# Fitting an antibody Fv to a mixed surface on ThiS

This site on the thiamine biosynthesis protein ThiS sets greasy side chains among charged and polar ones, mostly on strands and loops. An antibody has to cover the former without stripping water from the latter and leaving them unpartnered.

Target sequence: MKLKLNGNDIDVKAKTIEELLKELDINPQRVVVEVNLEIIKRDRFADYKIKEGDSIEIVNFVGGG

Starting Fv: VH: QVQLVQSGAEVKKPGASVKVSCKASGYTFEPYLMNWMRQAPGQGLEWMGWILTSEGITKYADKFQGRVTFTLDTSISTAYMELSRLRSDDTAVYYCARQKSLFMPLDYWGQGTLVTVSS VL: DVVMTQSPLSLPVTLGQPASISCRSSQSLLNSNGDTRLHWYLQKPGQSPQLLIYKVSNRFSGVPDRFSGSGSGTDFTLKISRVEAEDVGVYYCMQALEMPFTFGQGTKLEIK

Numbering runs sequentially along each chain, not by an antibody scheme. Every gain, loss and unchanged result here is a computational estimate, as is every structure. Each candidate is made from, and compared with, the best design so far, the incumbent.

## 1. Light-chain S32K

Light-chain Ser32 sits in CDR-L1, with no assignable contacts because the starting Fv cannot be reliably placed on ThiS. With lysine, the candidate is predicted to bind about as tightly. Its placement stays uncertain, and the start remains the incumbent.

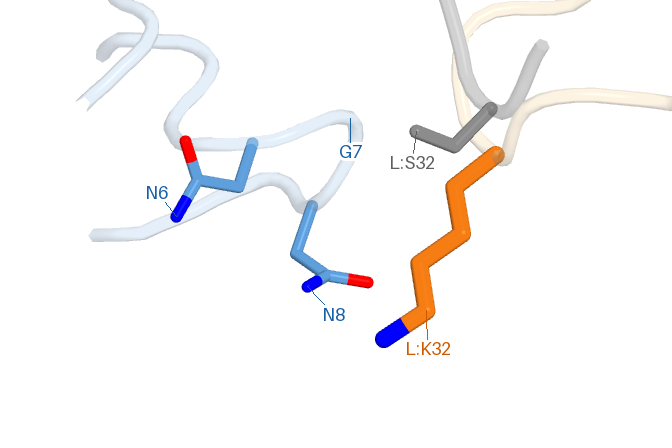
Light-chain S32K is shown with the old side chain gray, the new one orange, and target Asn6, Gly7 and Asn8 blue. Throughout, dashed lines are the polar contacts of just the one model drawn; the text goes by what most predictions agree on, which may be fewer bonds.

## 2. Light-chain S32I

The same serine becomes isoleucine. This candidate is predicted to bind more weakly and is dropped. The position may prefer a polar side chain, but there are no dependable contacts to explain the loss.

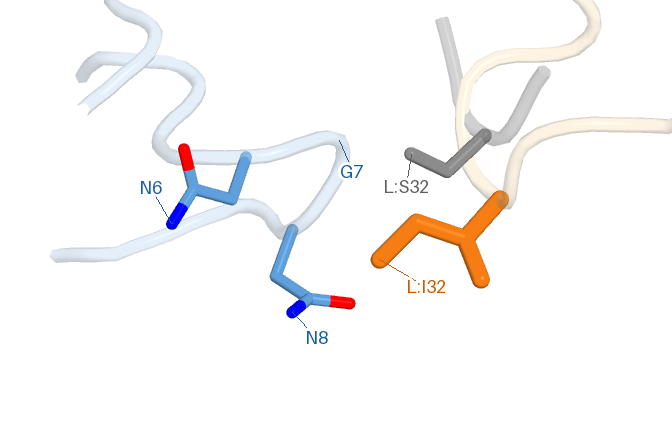
Light-chain S32I appears with target Asn6, Gly7 and Asn8.

## 3. Light-chain N31Y

Next door, light-chain Asn31, its partners also unknown, becomes tyrosine. The Fv is predicted to bind more tightly and becomes the incumbent. The complex now has a defined arrangement, with Tyr31 lying against target Glu57 and hydrogen-bonding to it. Tyrosine probably suits this strand because its ring offers a packing surface while carrying a hydroxyl out to the carboxylate.

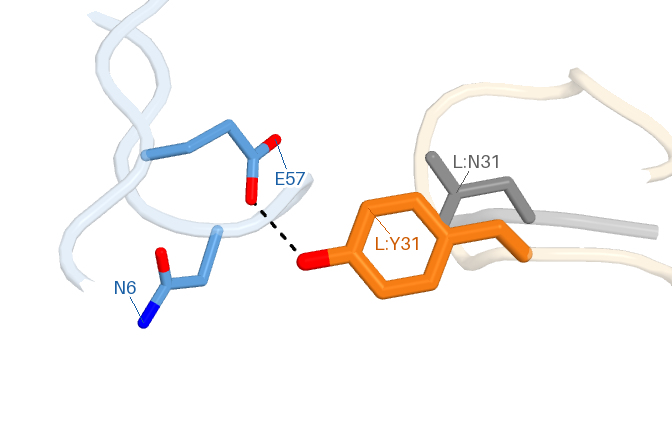
Light-chain N31Y is shown with target Asn6 and Glu57.

## 4. Heavy-chain P31K + L52T + light-chain M99F

Heavy-chain Pro31 in CDR-H1 touches target Ile39 and Lys41, and Leu52 in CDR-H2 touches target Val32 and Ile39. Light-chain Met99 in CDR-L3 has no consistent partner. The candidate is predicted to bind more tightly, and all three swaps carry forward.

Phe99 now rests on target Val59, while Lys31 loses its hold and Thr52 only grazes the leucine's partners. Heavy-chain Glu30 gives up a salt bridge to target Lys41, but heavy-chain Glu55 settles against that lysine, and heavy-chain Ile57 against target Val32 and Arg42. Either the aromatic contact or the reseated CDR-H2 could be responsible, so no single swap gets the credit.

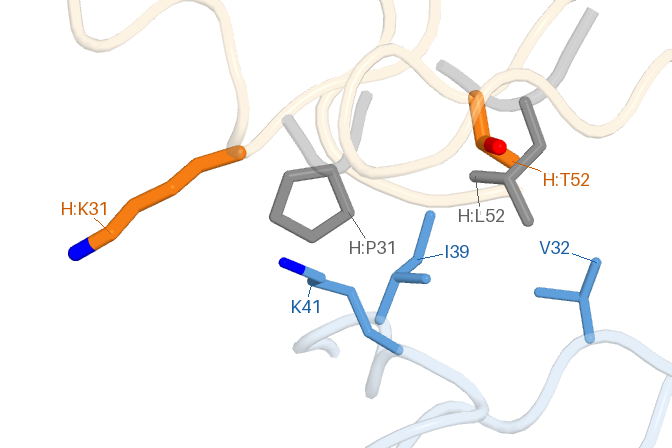
Heavy-chain L52T and P31K appear with target Val32, Ile39 and Lys41.

## 5. Heavy-chain S101K

In CDR-H3, heavy-chain Ser101 lies against target Leu37. With lysine there, the Fv is predicted to bind far more weakly, so serine stays. The model no longer settles on a placement, perhaps because a long side chain cannot fit so close to the target loop.

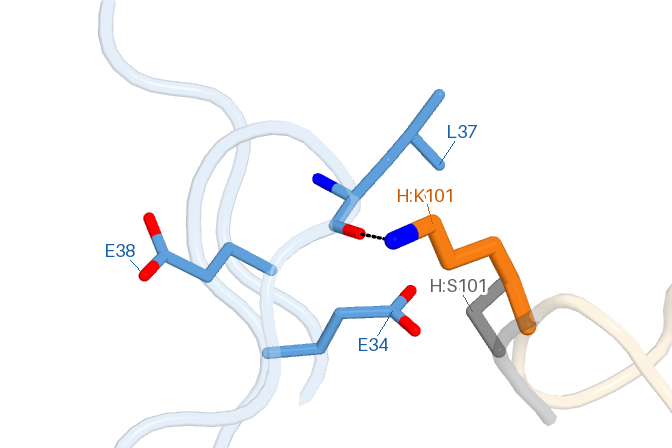
Heavy-chain S101K is shown with target Glu34, Leu37 and Glu38.

## 6. Heavy-chain S54W + F103I + light-chain N33Q

Heavy-chain Ser54 in CDR-H2 touches target Lys41, heavy-chain Phe103 in CDR-H3 covers target Glu57 and Val59, and light-chain Asn33 in CDR-L1 meets target Gly7. The combination is predicted to bind much more weakly and is discarded. No reliable complex emerges. Crowding by tryptophan and loss of the phenyl ring are both plausible causes, but the three swaps cannot be separated.

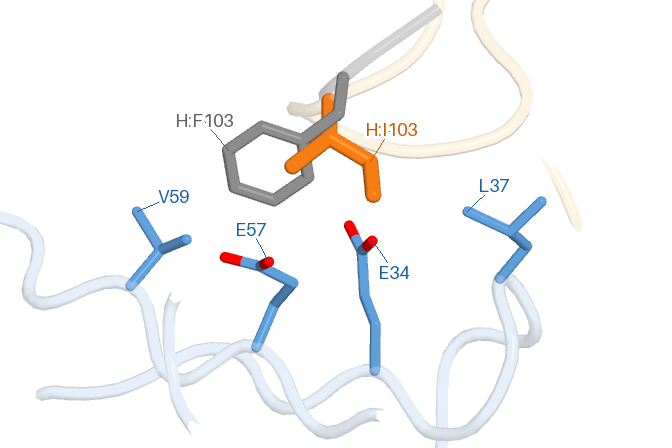
Heavy-chain F103I appears with target Glu34, Leu37, Glu57 and Val59.

## 7. Heavy-chain I57S

Heavy-chain Ile57 nestles among target Val32, Arg42 and Phe61. Cut back to serine, it gives a candidate predicted to bind more weakly, and the incumbent stands. Ser57 hydrogen-bonds to Arg42 and still touches Phe61, but lets go of Val32. Heavy-chain Thr52 picks up that valine, while heavy-chain Glu55 leaves target Lys41. The new hydrogen bond apparently does not repay the lost nonpolar packing.

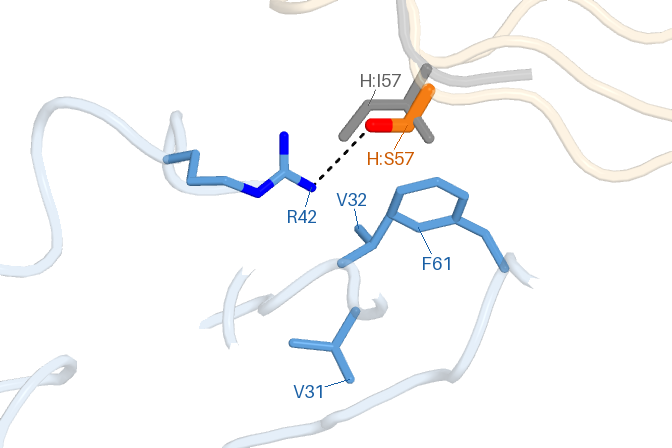
Heavy-chain I57S is shown with target Val31, Val32, Arg42 and Phe61.

## 8. Heavy-chain K100R + S101T + light-chain Y31N

Heavy-chain Lys100 in CDR-H3 brushes target Leu37, on which Ser101 rests. Light-chain Tyr31 lies against target Asn6 and Glu57, hydrogen-bonding to the former's backbone and to the latter. This candidate is predicted to bind far more weakly and is set aside.

Arg100 bonds to the Leu37 backbone and Thr101 touches target Glu34 and Leu37, but Asn31 scarcely reaches Glu57. Losing the tyrosine probably contributes, given candidate 3, though the CDR-H3 swaps may cost something too.

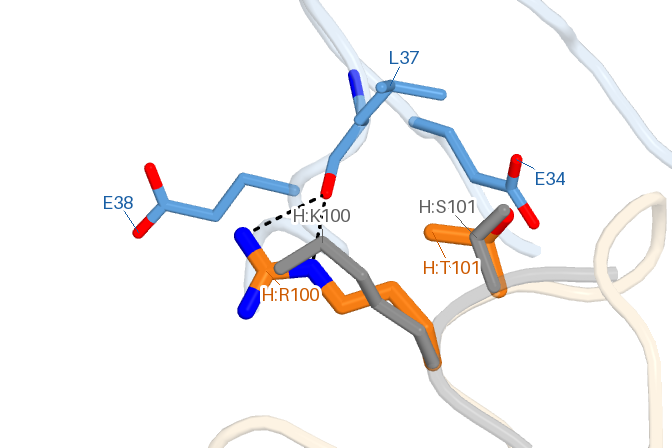
Heavy-chain S101T and K100R appear with target Glu34, Leu37 and Glu38.

## 9. Light-chain Y31Q

Here only light-chain Tyr31, the partner of target Asn6 and Glu57, changes. The glutamine version is predicted to bind much more weakly, so tyrosine is kept. Gln31 finds no lasting contact, and light-chain Ser32 shifts its hydrogen bond from the Asn6 backbone to target Asn8. A flexible amide seems unable to replace the ring's reach and packing.

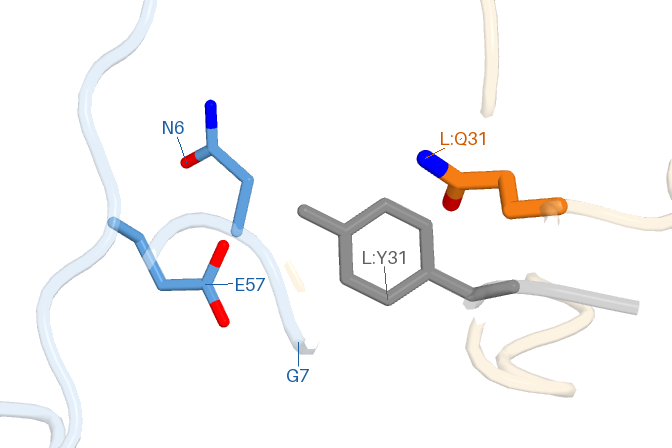
Light-chain Y31Q is shown with target Asn6, Gly7 and Glu57.

## 10. Heavy-chain L106F

Heavy-chain Leu106 in CDR-H3 makes no persistent contact with ThiS. With phenylalanine, the candidate is predicted to bind more tightly and takes over as incumbent. Phe106 does not engage the target either, but heavy-chain Leu102 gains contact with target Glu34 and heavy-chain Phe103 loses target Glu57. The ring may adjust the loop from behind, although the contacts alone do not explain the gain.

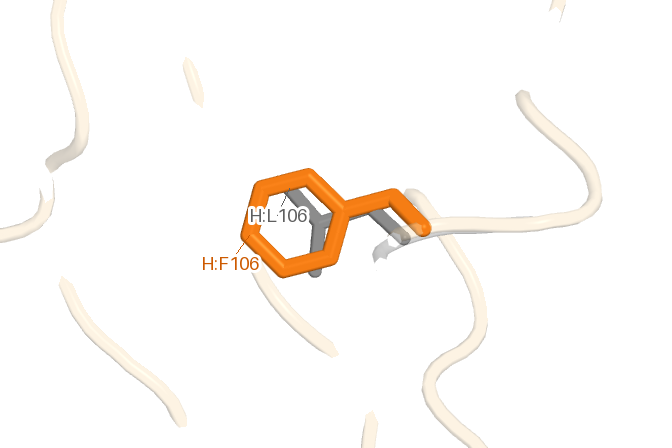
Heavy-chain L106F is shown with no target residue near enough to draw.

## 11. Heavy-chain S54R + I57F + light-chain N33D

Heavy-chain Ser54 meets target Lys41, heavy-chain Ile57 meets target Val32, Arg42 and Phe61, and light-chain Asn33 meets target Gly7. Predicted to bind far more weakly, the candidate is dropped. It cannot be placed with confidence. Arginine might be repelled by Lys41 and Arg42, or phenylalanine might fit poorly, and the aspartate cannot be cleared of blame.

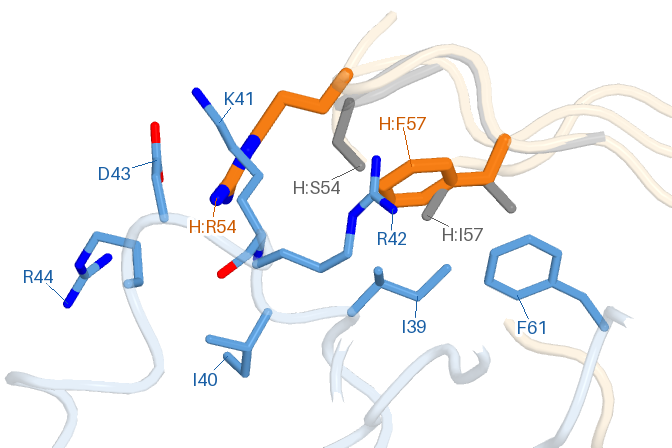
Heavy-chain I57F and S54R, overlaid on the incumbent's pose, appear with target residues including Lys41, Arg42 and Phe61.

## 12. Light-chain S32T

Light-chain Ser32 hydrogen-bonds to the backbone of target Asn6 and touches target Gly7. Threonine leaves predicted binding essentially unchanged, and serine stays. Thr32 makes the same contacts, presumably because it keeps the hydroxyl and there is room for its methyl group.

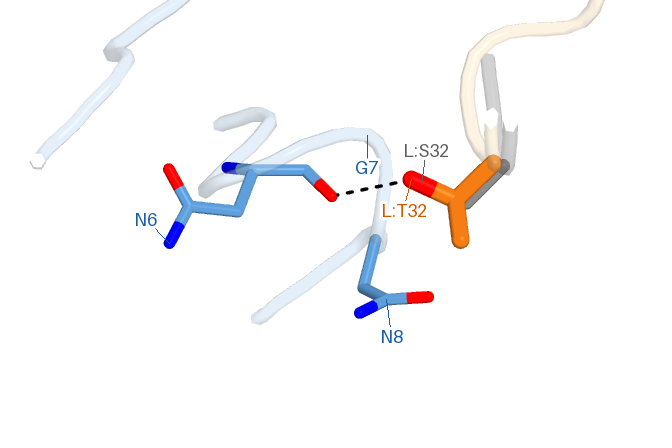
Light-chain S32T is shown with target Asn6, Gly7 and Asn8.

## 13. Heavy-chain F103P

Heavy-chain Phe103 rests on target Val59. With proline in its place, the Fv is predicted to bind far more weakly, and the swap is rejected. The complex becomes ill-defined. Proline removes the aromatic surface and constrains the backbone, either of which could unsettle CDR-H3.

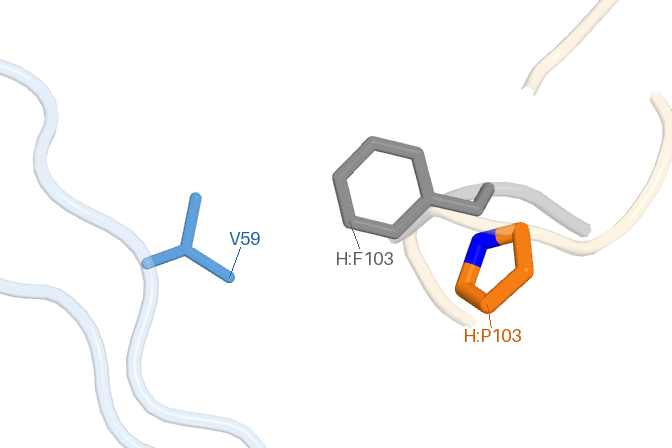
Heavy-chain F103P, overlaid on the incumbent's pose, appears with target Val59.

## 14. Heavy-chain S101I

Isoleucine replaces heavy-chain Ser101 beside target Leu37. The result is predicted to bind more weakly and is not kept. Ile101 touches Leu37 and target Glu34, while heavy-chain Leu102 loses Glu34. As with lysine, extra bulk seems unwelcome, here perhaps displacing a neighbour.

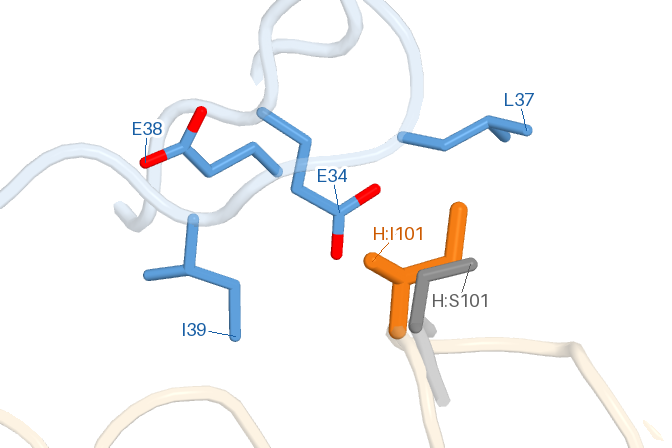
Heavy-chain S101I is shown with target Glu34, Leu37, Glu38 and Ile39.

## 15. Heavy-chain K31R + S54Q + S101E

On the heavy chain, Lys31 skims target Glu38, Ser54 touches target Lys41, and Ser101 touches target Leu37. The candidate is predicted to bind much more weakly, leaving the incumbent in place. Its contacts cannot be read reliably. A larger, acidic residue at 101 near target Glu34 and Glu38 is a reasonable suspect, though it is not tested alone.

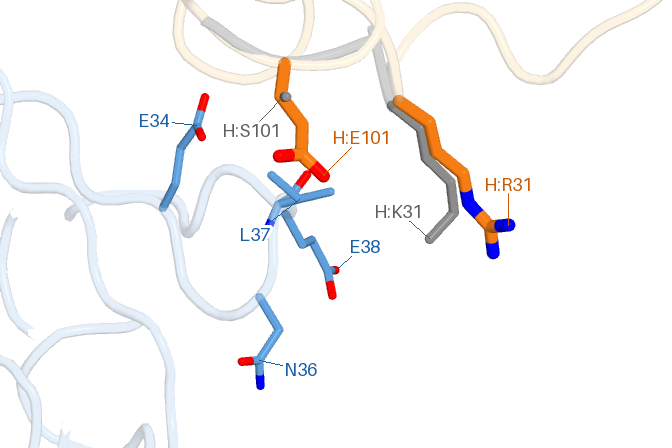
Heavy-chain S101E and K31R, overlaid on the incumbent's pose, appear with target Glu34, Asn36, Leu37 and Glu38.

## 16. Heavy-chain S54Q + T58N + light-chain F99Q

Heavy-chain Ser54 contacts target Lys41, Thr58 in the same loop grazes target Phe61, and light-chain Phe99 covers target Val59. Together the swaps give an Fv predicted to bind far more weakly, and none is retained. Gln54 touches target Ile39 as well as Lys41, Asn58 still grazes Phe61, and Gln99 loses Val59. Uncovering that valine may be the cost, but the other swaps could share it.

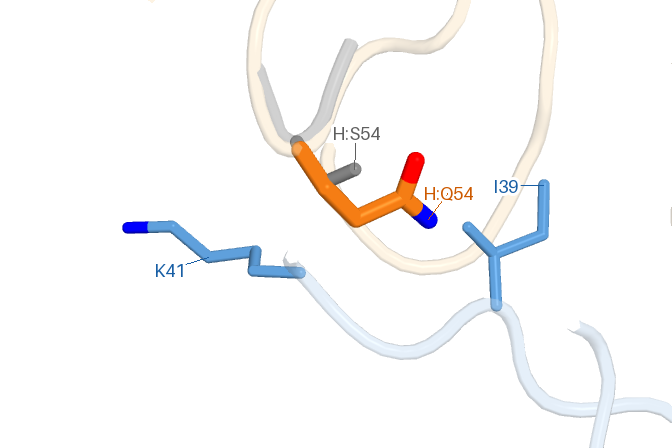
Heavy-chain S54Q is shown with target Ile39 and Lys41.

## 17. Heavy-chain I57M

Methionine replaces heavy-chain Ile57 against target Val32, Arg42 and Phe61. This candidate is predicted to bind much more weakly, so isoleucine stays. Met57 keeps the same partners, and contacts even appear elsewhere, including a hydrogen bond from heavy-chain Lys59 to the backbone of target Asn60. The contacts do not explain the loss; isoleucine's compact, branched shape may matter.

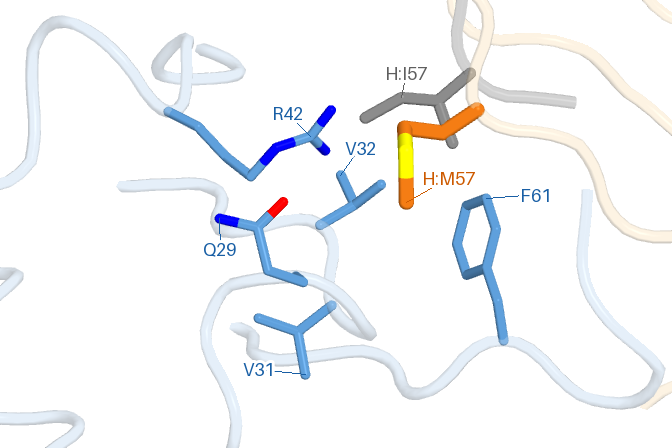
Heavy-chain I57M appears with target Gln29, Val31, Val32, Arg42 and Phe61.

## The resulting Fv and what ThiS favors

Candidate 10 is the best overall, carrying heavy-chain P31K + L52T + L106F and light-chain N31Y + M99F. It is predicted to bind far more tightly than the start, with a confidently modelled interface.

Final Fv: VH: QVQLVQSGAEVKKPGASVKVSCKASGYTFEKYLMNWMRQAPGQGLEWMGWITTSEGITKYADKFQGRVTFTLDTSISTAYMELSRLRSDDTAVYYCARQKSLFMPFDYWGQGTLVTVSS VL: DVVMTQSPLSLPVTLGQPASISCRSSQSLLYSNGDTRLHWYLQKPGQSPQLLIYKVSNRFSGVPDRFSGSGSGTDFTLKISRVEAEDVGVYYCMQALEFPFTFGQGTKLEIK

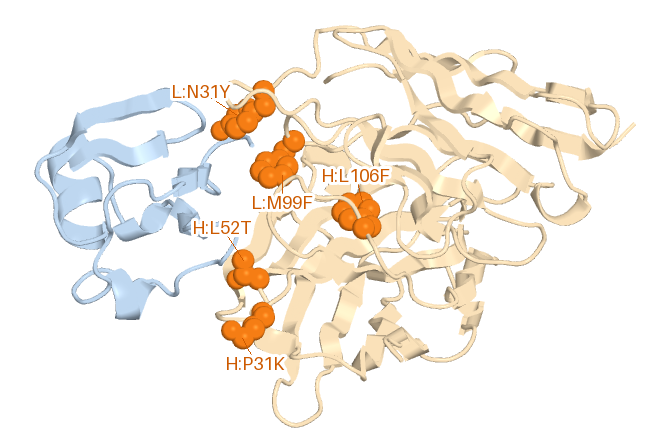
The whole complex shows ThiS in pale blue and the Fv in pale orange, with side chains that differ from the start as orange spheres.

The predictions favor nonpolar cover for target Val32, Ile39, Val59 and Phe61, supplied by heavy-chain Leu33, Trp50, Ile57, Leu102 and Phe103 and light-chain Phe99. Around this patch, light-chain Tyr31 engages target Asn6 and Glu57, a small hydroxyl residue suits light-chain 32, the heavy-chain Leu102 backbone bonds to target Glu34, and heavy-chain Glu55 forms a salt bridge with target Arg42. Phenylalanine is favored over leucine at heavy-chain 106, away from direct contact.

The predictions argue against amides at light-chain 31, enlarging heavy-chain Ser101, replacing heavy-chain Ile57, and proline at heavy-chain 103. Keeping heavy-chain Ser54 small also looks prudent, although its larger replacements are only ever tested alongside other swaps.